Designing a small binder for head decoration protein D

A tryptophan on a helix, with a phenylalanine beside it, is the landmark of this site on head decoration protein D, from an unclassified Caudoviricetes phage.

Target sequence: MARHNKIHLGPACENRPQTEDALADVAITPGSFVTYNATNEFVLATEALAVEGRELYVASENWFAGLQVDDDNPADQTMTAYKRNPKEILAALLITGQNITARDTALKVSATDGQLEIATVGTDHVVAYAREVFNNNTGSAQLIAIRPATL

Starting minibinder, 90 residues: GKTLYLYAYSESEIDKLYDEIKYILKNKKYYDYEEYDFVIQIEIPAKNQKDFDKLKYKYKYDIQYYYYQLGNIFPDNIVRVKFIRRKYYQ

The two are predicted to dock like this:
């Protein structure tokens, strides 16, 4: 059971969140950071792509296909990803071995594609800030509430 | 938990479906005492899969809005969306 049952965690507002739709180039787990490839399909973000300054998005659950947050977006099917809006709260994957001890801990794309780890401000390319305390010692990536960083 | 189904059986019923969801959102307290899954189920006639896919995309973003509203107002509950093609006999 995922720690969050959906990727968009708030706030509730009169307008829908800003999203983009594209084909998934590979199977993409909800909460993964993603970017477009050369043919405008979503691929998992890497640390290198984030450092390059690629526009990054957060993969949604594929509710339109009737899937849930613990179901991957299938390869070669349309998926939805959220634009990073610092005023919104999203769920994103944190790699195992990371102990978030304070709200607003800076996060970067880890060496595991699409997944986050703790960043060093001033050194790393920060993509998000933690919105909850959580020690991921579970052995697998886990959803954590974040606020996206400014582009 | 219990499942609350929110149906539309034609394009003409979709506005009524939205009104029903709006009522639930404004009356959260009458739904909080049960652990509900919400299922938005849209069953519409279409001649073939291509036409059905066009109909799904026609309503995608309106349904997306209500999907997010339900999920944010009822954060502990699961919201599902189902699109079902019915045979078109005319």
């Amino acid at each position: 059971m995922a720690r969050h049952n959906k990727i968009h965690l708030g706030p509730a507002c009169e307008n829908r969140p800003q999203t983009e739709d594209a084909l998934a180039d590979v199977a993409i787990t909800p909460g993964s950071f993603v970017t477009y490839n050369a043919t405008n399909e979503f691929v998992l973000a890497t640390e290198a792509l984030a450092v390059e300054g690629r526009e990054l998005y957060v993969a949604s659950e594929n509710w339109f296909a009737g899937l849930q947050v613990d179901d991957d977006n299938p390869a070669d099917q349309t998926m939805t990803a959220y634009k990073r809006n610092p005023k919104e709260i999203l769920a994103a994957l944190l790699i195992t071995g990371q102990n978030i001890t304070a709200r607003d801990t800076a996060l970067k794309v880890s060496a595991t594609d699409g997944q986050l780890e703790i960043a060093t401000v001033g050194t790393d390319h920060v993509v998000a800030y933690a919105r909850e305390v959580f020690n991921n010692n579970t052995g697998s990536a886990q959803l954590i509430a974040i606020r996206p960083a400014t582009l | 938990g219990k499942t609350l189904y929110l149906y539309a059986y034609s394009e003409s019923e979709i506005d009524k479906l939205y009104d029903e969801i709006k009522y639930i959102l404004k009356n959260k307290k009458y739904y909080d005492y049960e652990e509900y899954d919400f299922v938005i189920q849209i069953e519409i006639p279409a001649k073939n899969q291509k036409d059905f896919d066009k109909l799904k995309y026609k309503y995608k973003y309106d349904i997306q809005y209500y999907y997010y509203q339900l999920g944010n107002i009822f954060p502990d509950n699961i919201v599902r969306v189902k699109f079902i093609r019915r045979k078109y006999y005319q």

The binder's third helix runs from that pair, target Trp63 and Phe64, to the target's N-terminal loop. Structures and binding outcomes alike are computed here, and none has been measured. Each step modifies the best design so far, called the reference, and is judged against it.

1. Changing Gln64 to Met seems to do nothing for predicted binding. On the third helix, both side chains lie against target Arg16 and Trp63, so a similarly sized nonpolar residue apparently serves as well as the amide. Gln64 stays.

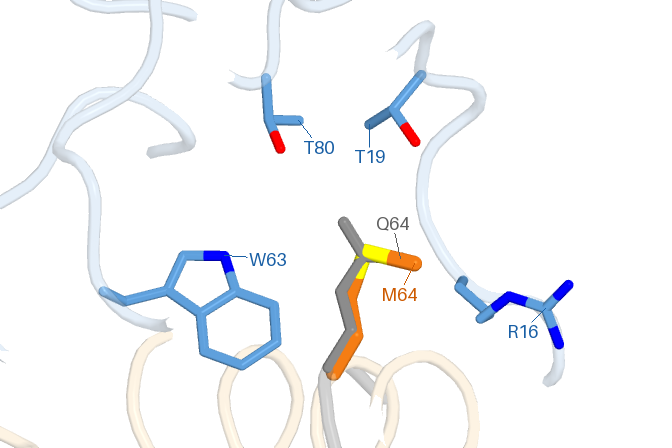
Gln64 to Met near target Arg16 and Trp63, with the old side chain gray, the new one orange and target residues blue. These views use one predicted model apiece and draw its polar contacts as dashes; the text follows the consensus of the predictions, so the two can differ.

2. Lys56 to Leu pushes predicted binding sharply downward. Both residues reach from the helix to target Phe64, so the contacts do not explain the loss. Lysine is retained.

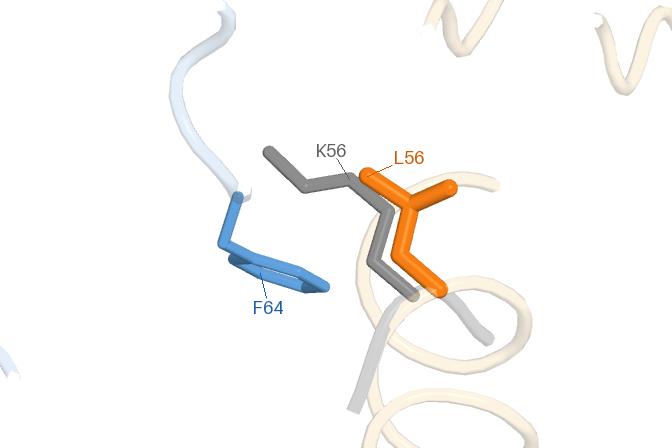
Lys56 to Leu beside target Phe64.

3. With Tyr61 to Glu, the binder is predicted to hold the target about as firmly. This helix position gives up packing against target Arg16 and a hydrogen bond to target Asp21, while binder Tyr65 leaves target Glu14. A new backbone hydrogen bond with Arg16 may compensate. The reference is unchanged.

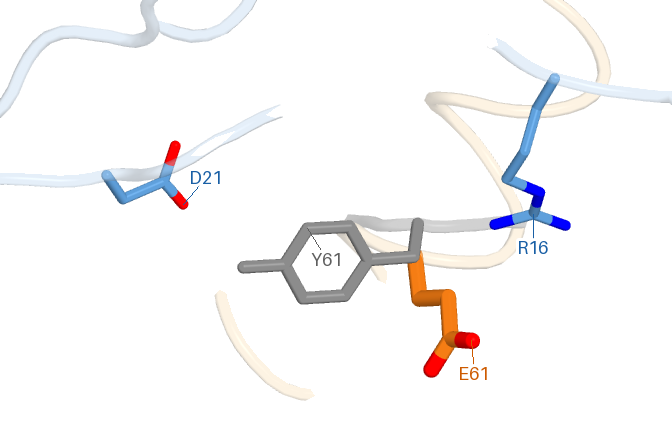
Tyr61 to Glu with target Arg16 and Asp21.

4. Assuming the binder acquires Tyr57 to His, Tyr61 to Phe, Tyr67 to Val and Pro75 to Glu, the modelled complex is far less stable. In the reference, the helix tyrosines meet target Phe64, Arg16, Asp21, Glu61 and Trp63, and the loop proline's backbone bonds to target Asn5 and Lys6. The variant cannot be placed reliably, so it is dropped with no single substitution to blame.

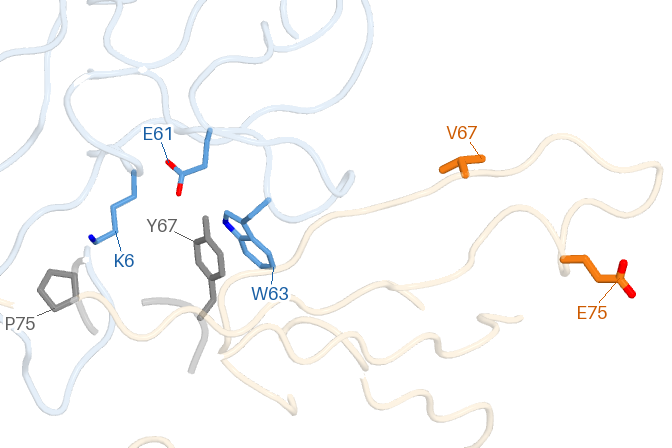
Tyr67 to Val and Pro75 to Glu, overlaid on the earlier pose near target Lys6, Glu61 and Trp63.

5. The Pro75 to Tyr change seems to hurt predicted binding badly, leaving no trustworthy placement. Proline restricts its own backbone, and may thereby shape the loop for its hydrogen bonds to target Asn5 and Lys6. It stays.

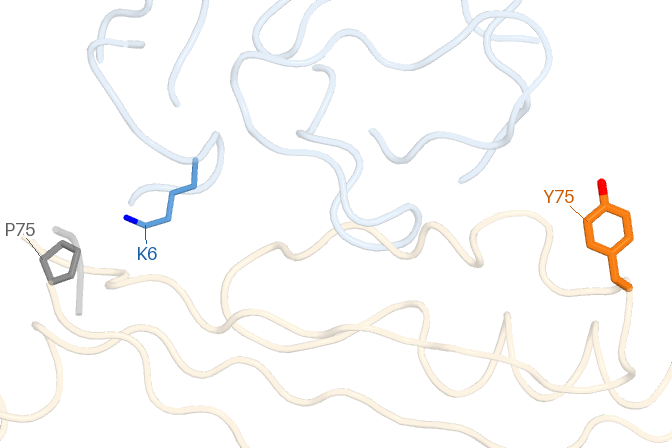
Pro75 to Tyr, overlaid on the earlier pose beside target Lys6.

6. Basically, Tyr67 to Phe sends predicted binding steeply downward. The tyrosine rests against target Trp63 and Glu61 and hydrogen-bonds to the latter. Phenylalanine lacks only the hydroxyl, which suggests that this bond matters, although the variant's pose is too uncertain to inspect. Tyrosine is kept.

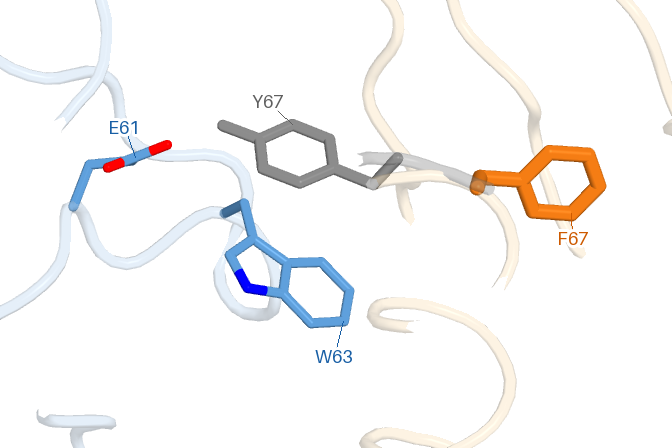
Tyr67 to Phe, overlaid on the earlier pose with target Glu61 and Trp63.

7. With Tyr65 to Ile, Asn72 to Leu, Ile78 to Asn and Arg80 to Tyr, the binder is expected to hold far less firmly. In the reference helix, Tyr65 covers target Glu14 through Arg16, and Asn72 hydrogen-bonds to target His8. On the third strand, Arg80 meets target Gln68, which Ile78 only grazes. No dependable pose emerges, so the cause is unresolved and the set is discarded.

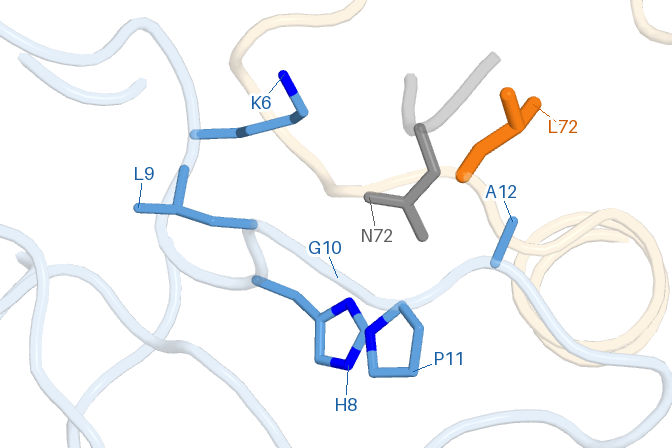
Asn72 to Leu, overlaid on the earlier pose near target His8 and Ala12.

8. Given Tyr68 to Ile, the complex is predicted to be more stable, and this becomes the reference. The helix residue loses its hydrogen bond to target Tyr82 but still nestles against target His8, Pro17 and Tyr82. Binder Asp62 gains a salt bridge to target Arg16, binder Tyr61 trades packing for a backbone hydrogen bond with that arginine, and binder Gln69 reaches target Ala12. Packing against target Asn15 and Gln68 fades. The smaller side chain may let the helix settle better.

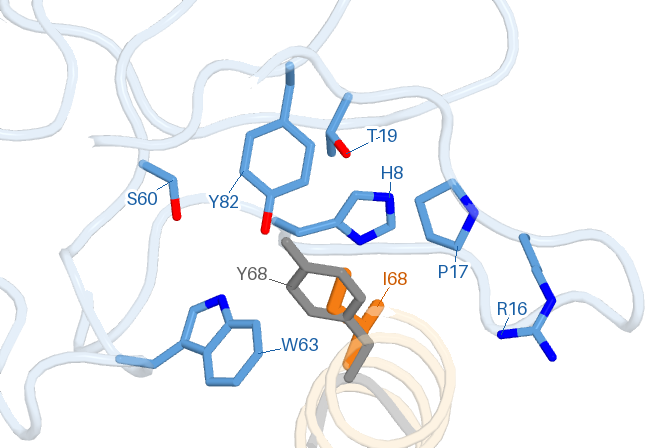
Tyr68 to Ile among target His8, Pro17 and Tyr82.

9. Combining Lys60 to Glu, Tyr65 to Phe, Asp76 to Asn and Asn77 to Gln seems to hurt predicted binding greatly. On the helix, position 60 loses its salt bridge to target Asp21, and ring 65 shifts from target Glu14 and Arg16 to Ala12 and Cys13. In the binder's loop, residue 76 stays peripheral and Gln77 gains a backbone hydrogen bond to target Asn5. The charge reversal is a suspect, though not isolated here. None is kept.

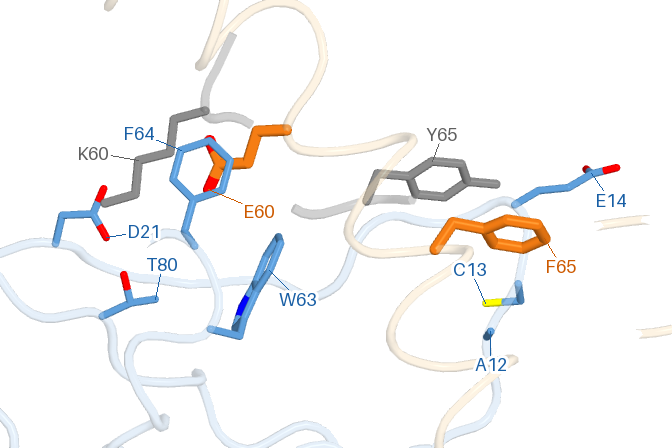
Lys60 to Glu and Tyr65 to Phe with target Ala12, Cys13, Asp21 and Trp63.

10. Tyr61 to Leu moves predicted binding essentially nowhere. Contact with target Asp21 disappears while the backbone hydrogen bond with target Arg16 persists, suggesting that the ring is dispensable. The reference stands.

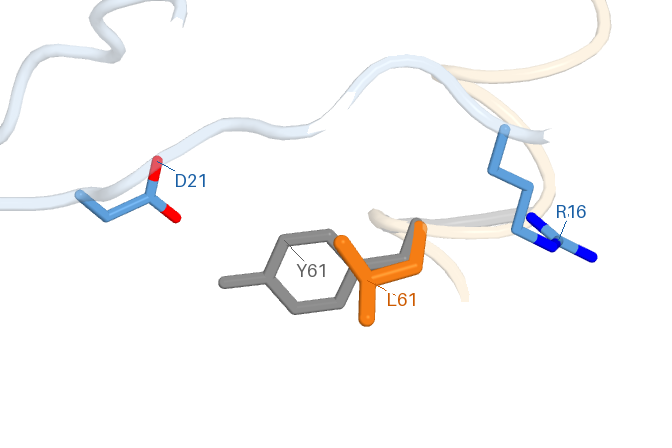
Tyr61 to Leu near target Arg16 and Asp21.

11. With Lys60 to Glu alone, the modelled binder holds far less firmly. It loses the salt bridge to target Asp21 and this residue's packing against target Trp63. Binder Tyr61's hydrogen bonds and binder Asp62's salt bridge go too. Repulsion between the glutamate and Asp21 probably disturbs the helix, and could suffice to explain step 9. Lys60 stays.

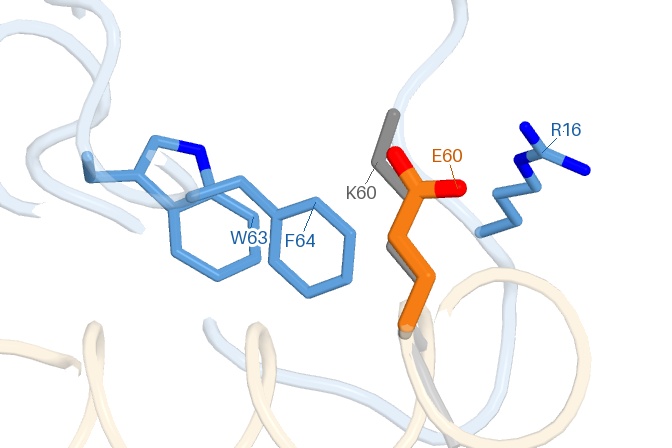
Lys60 to Glu near target Arg16, Trp63 and Phe64, with the old binder overlaid on the new pose.

12. Assuming the binder takes Tyr61 to Ser, the computed complex is about as stable as before. Even this small residue keeps the backbone hydrogen bond with target Arg16, and losing its hold on target Asp21 again seems to cost little. Serine is not adopted.

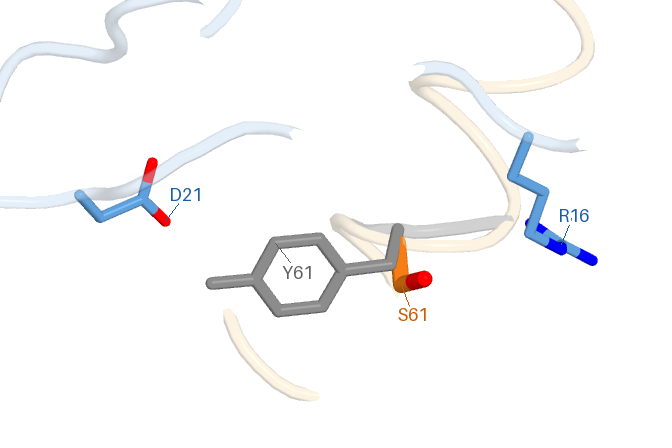
Tyr61 to Ser beside target Arg16 and Asp21.

13. Together, Lys60 to Glu, Ile63 to Met, Ile73 to Val and Arg80 to Phe seem to damage predicted binding severely. The reference's helix isoleucines touch target Trp63 and Ala12, respectively, and Arg80 brushes target Gln68. The variant finds no reliable arrangement and is dropped. Since Glu60 is harmful alone, the other substitutions cannot be judged.

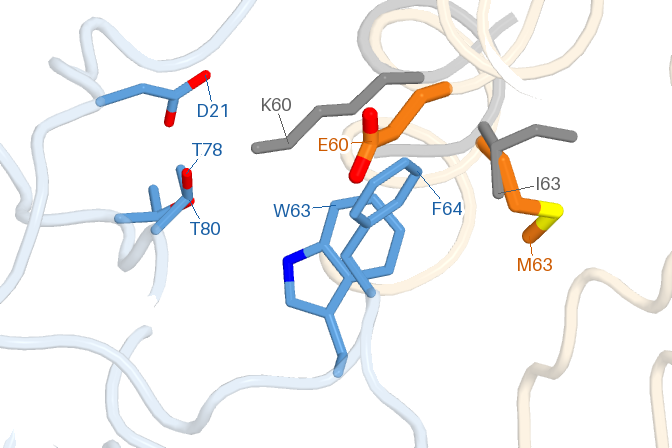
Lys60 to Glu and Ile63 to Met, overlaid on the earlier pose near target Asp21, Trp63 and Phe64.

14. The set Tyr7 to Arg, Tyr61 to Leu, Asn77 to Lys and Tyr89 to His pushes predicted binding upward, and all four enter the reference. Loop residue 77, previously just brushing target Asn5, makes a backbone hydrogen bond to it. Binder Asn72 gains a bond to the backbone of target Pro11, while binder Ile63 leaves target Trp63. Leu61, neutral alone, again keeps target Arg16 and releases Asp21. Positions 7, on the first strand, and 89, in the tail, have no lasting target contact before or after. The gain cannot be assigned to one substitution.

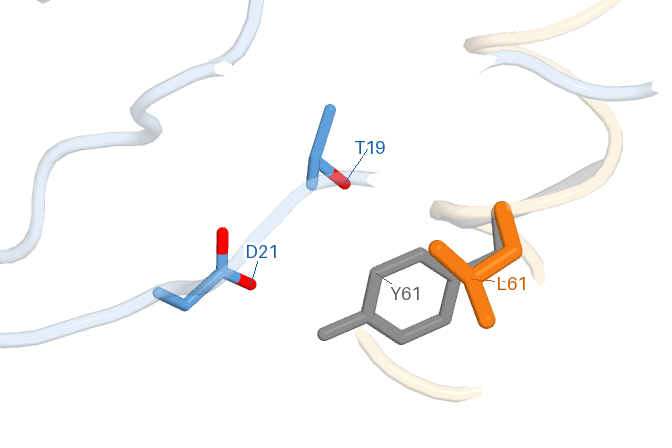
Tyr61 to Leu with target Thr19 and Asp21.

15. With Gln69 to Met, the binder is predicted to hold about as firmly. This helix position keeps touching target Ala12 and exchanges a hydrogen bond to the backbone of target Cys13 for packing there, apparently an even trade. Gln69 remains.

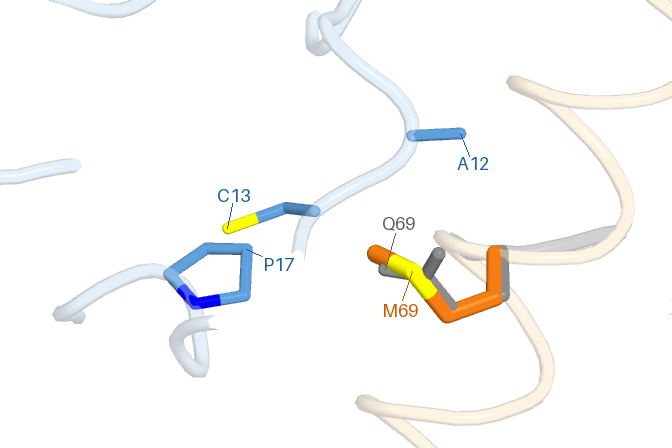
Gln69 to Met near target Ala12, Cys13 and Pro17.

16. If the binder acquires Leu61 to Gln, Tyr65 to His, Tyr67 to His and Pro75 to Trp, the complex is expected to be much less stable. Positions 61 and 65 keep their partners, but His67 loses target Glu61 and Trp75 lets go of target Asn5. These losses echo steps 5 and 6, though neither is isolated here. The reference stands.

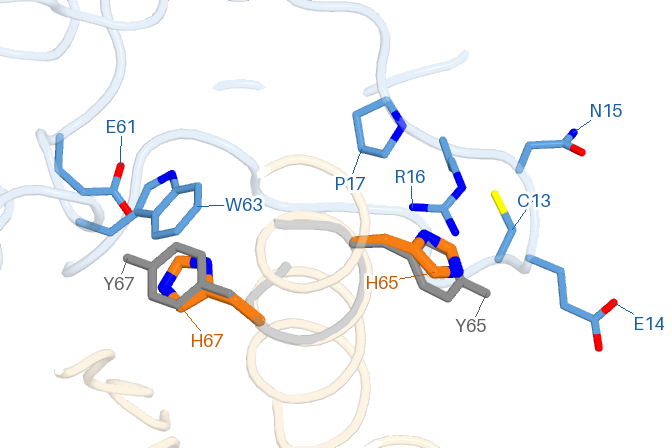
Tyr65 to His and Tyr67 to His with target Glu14, Arg16, Glu61 and Trp63.

17. Changing Tyr57 to Val, Gly71 to Asp, Asn72 to Leu and Lys77 to Ser seems to hurt predicted binding greatly. Near the helix end, Asp71 swaps a backbone hydrogen bond with target Lys6 for a salt bridge, and Leu72 offers only packing where asparagine bonds to target His8 and the backbone of Gly10 and Pro11. Val57 and Ser77 scarcely reach target Phe64 and Asn5, respectively. The combined losses plausibly outweigh the new charge pair, and the set is dropped.

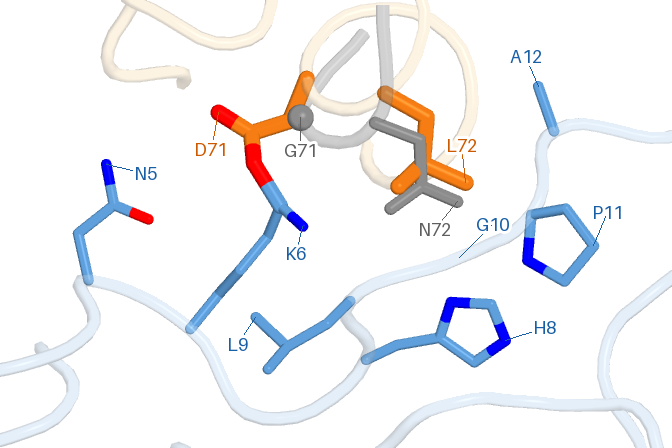
Asn72 to Leu and Gly71 to Asp beside target Lys6, His8, Gly10 and Pro11.

The best design comes from step 14 and is predicted to bind far better than the start. It carries Tyr7 to Arg, Tyr61 to Leu, Tyr68 to Ile, Asn77 to Lys and Tyr89 to His.

Final sequence: GKTLYLRAYSESEIDKLYDEIKYILKNKKYYDYEEYDFVIQIEIPAKNQKDFDKLKYKYKLDIQYYYIQLGNIFPDKIVRVKFIRRKYHQ

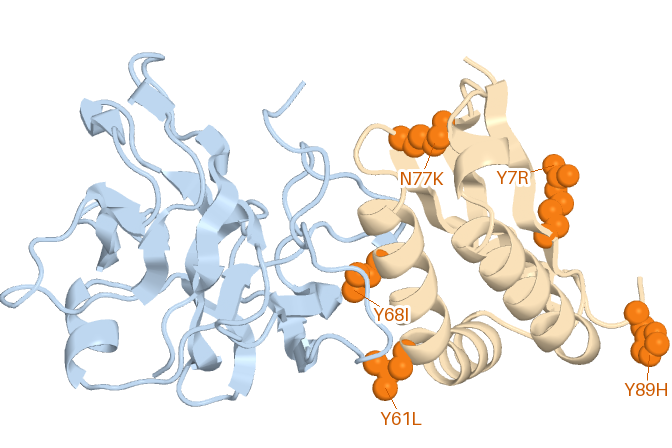
The final complex, with the target pale blue, the binder pale orange and side chains that differ from the start as orange spheres.

The predictions favor a binder that covers target Trp63 and Phe64 and supplies partners for the nearby acidic residues. Single substitutions argue for Lys60 facing target Asp21, Tyr67 with its hydroxyl toward target Glu61, Lys56 against target Phe64, and Pro75 in the loop after the helix. At binder position 68, compact, nonpolar isoleucine is preferred to tyrosine. Binder Tyr57, Val81 and Phe83 complete the cover over the aromatic pair, while Asp62 and Asn72 make polar contacts with the target's N-terminal loop, though none of these is tested alone. Binder position 61 accepts varied side chains, and 64 and 69 tolerate methionine. The predictions disfavor a negative charge at 60, leucine at 56, removing the hydroxyl at 67 and replacing the proline at 75.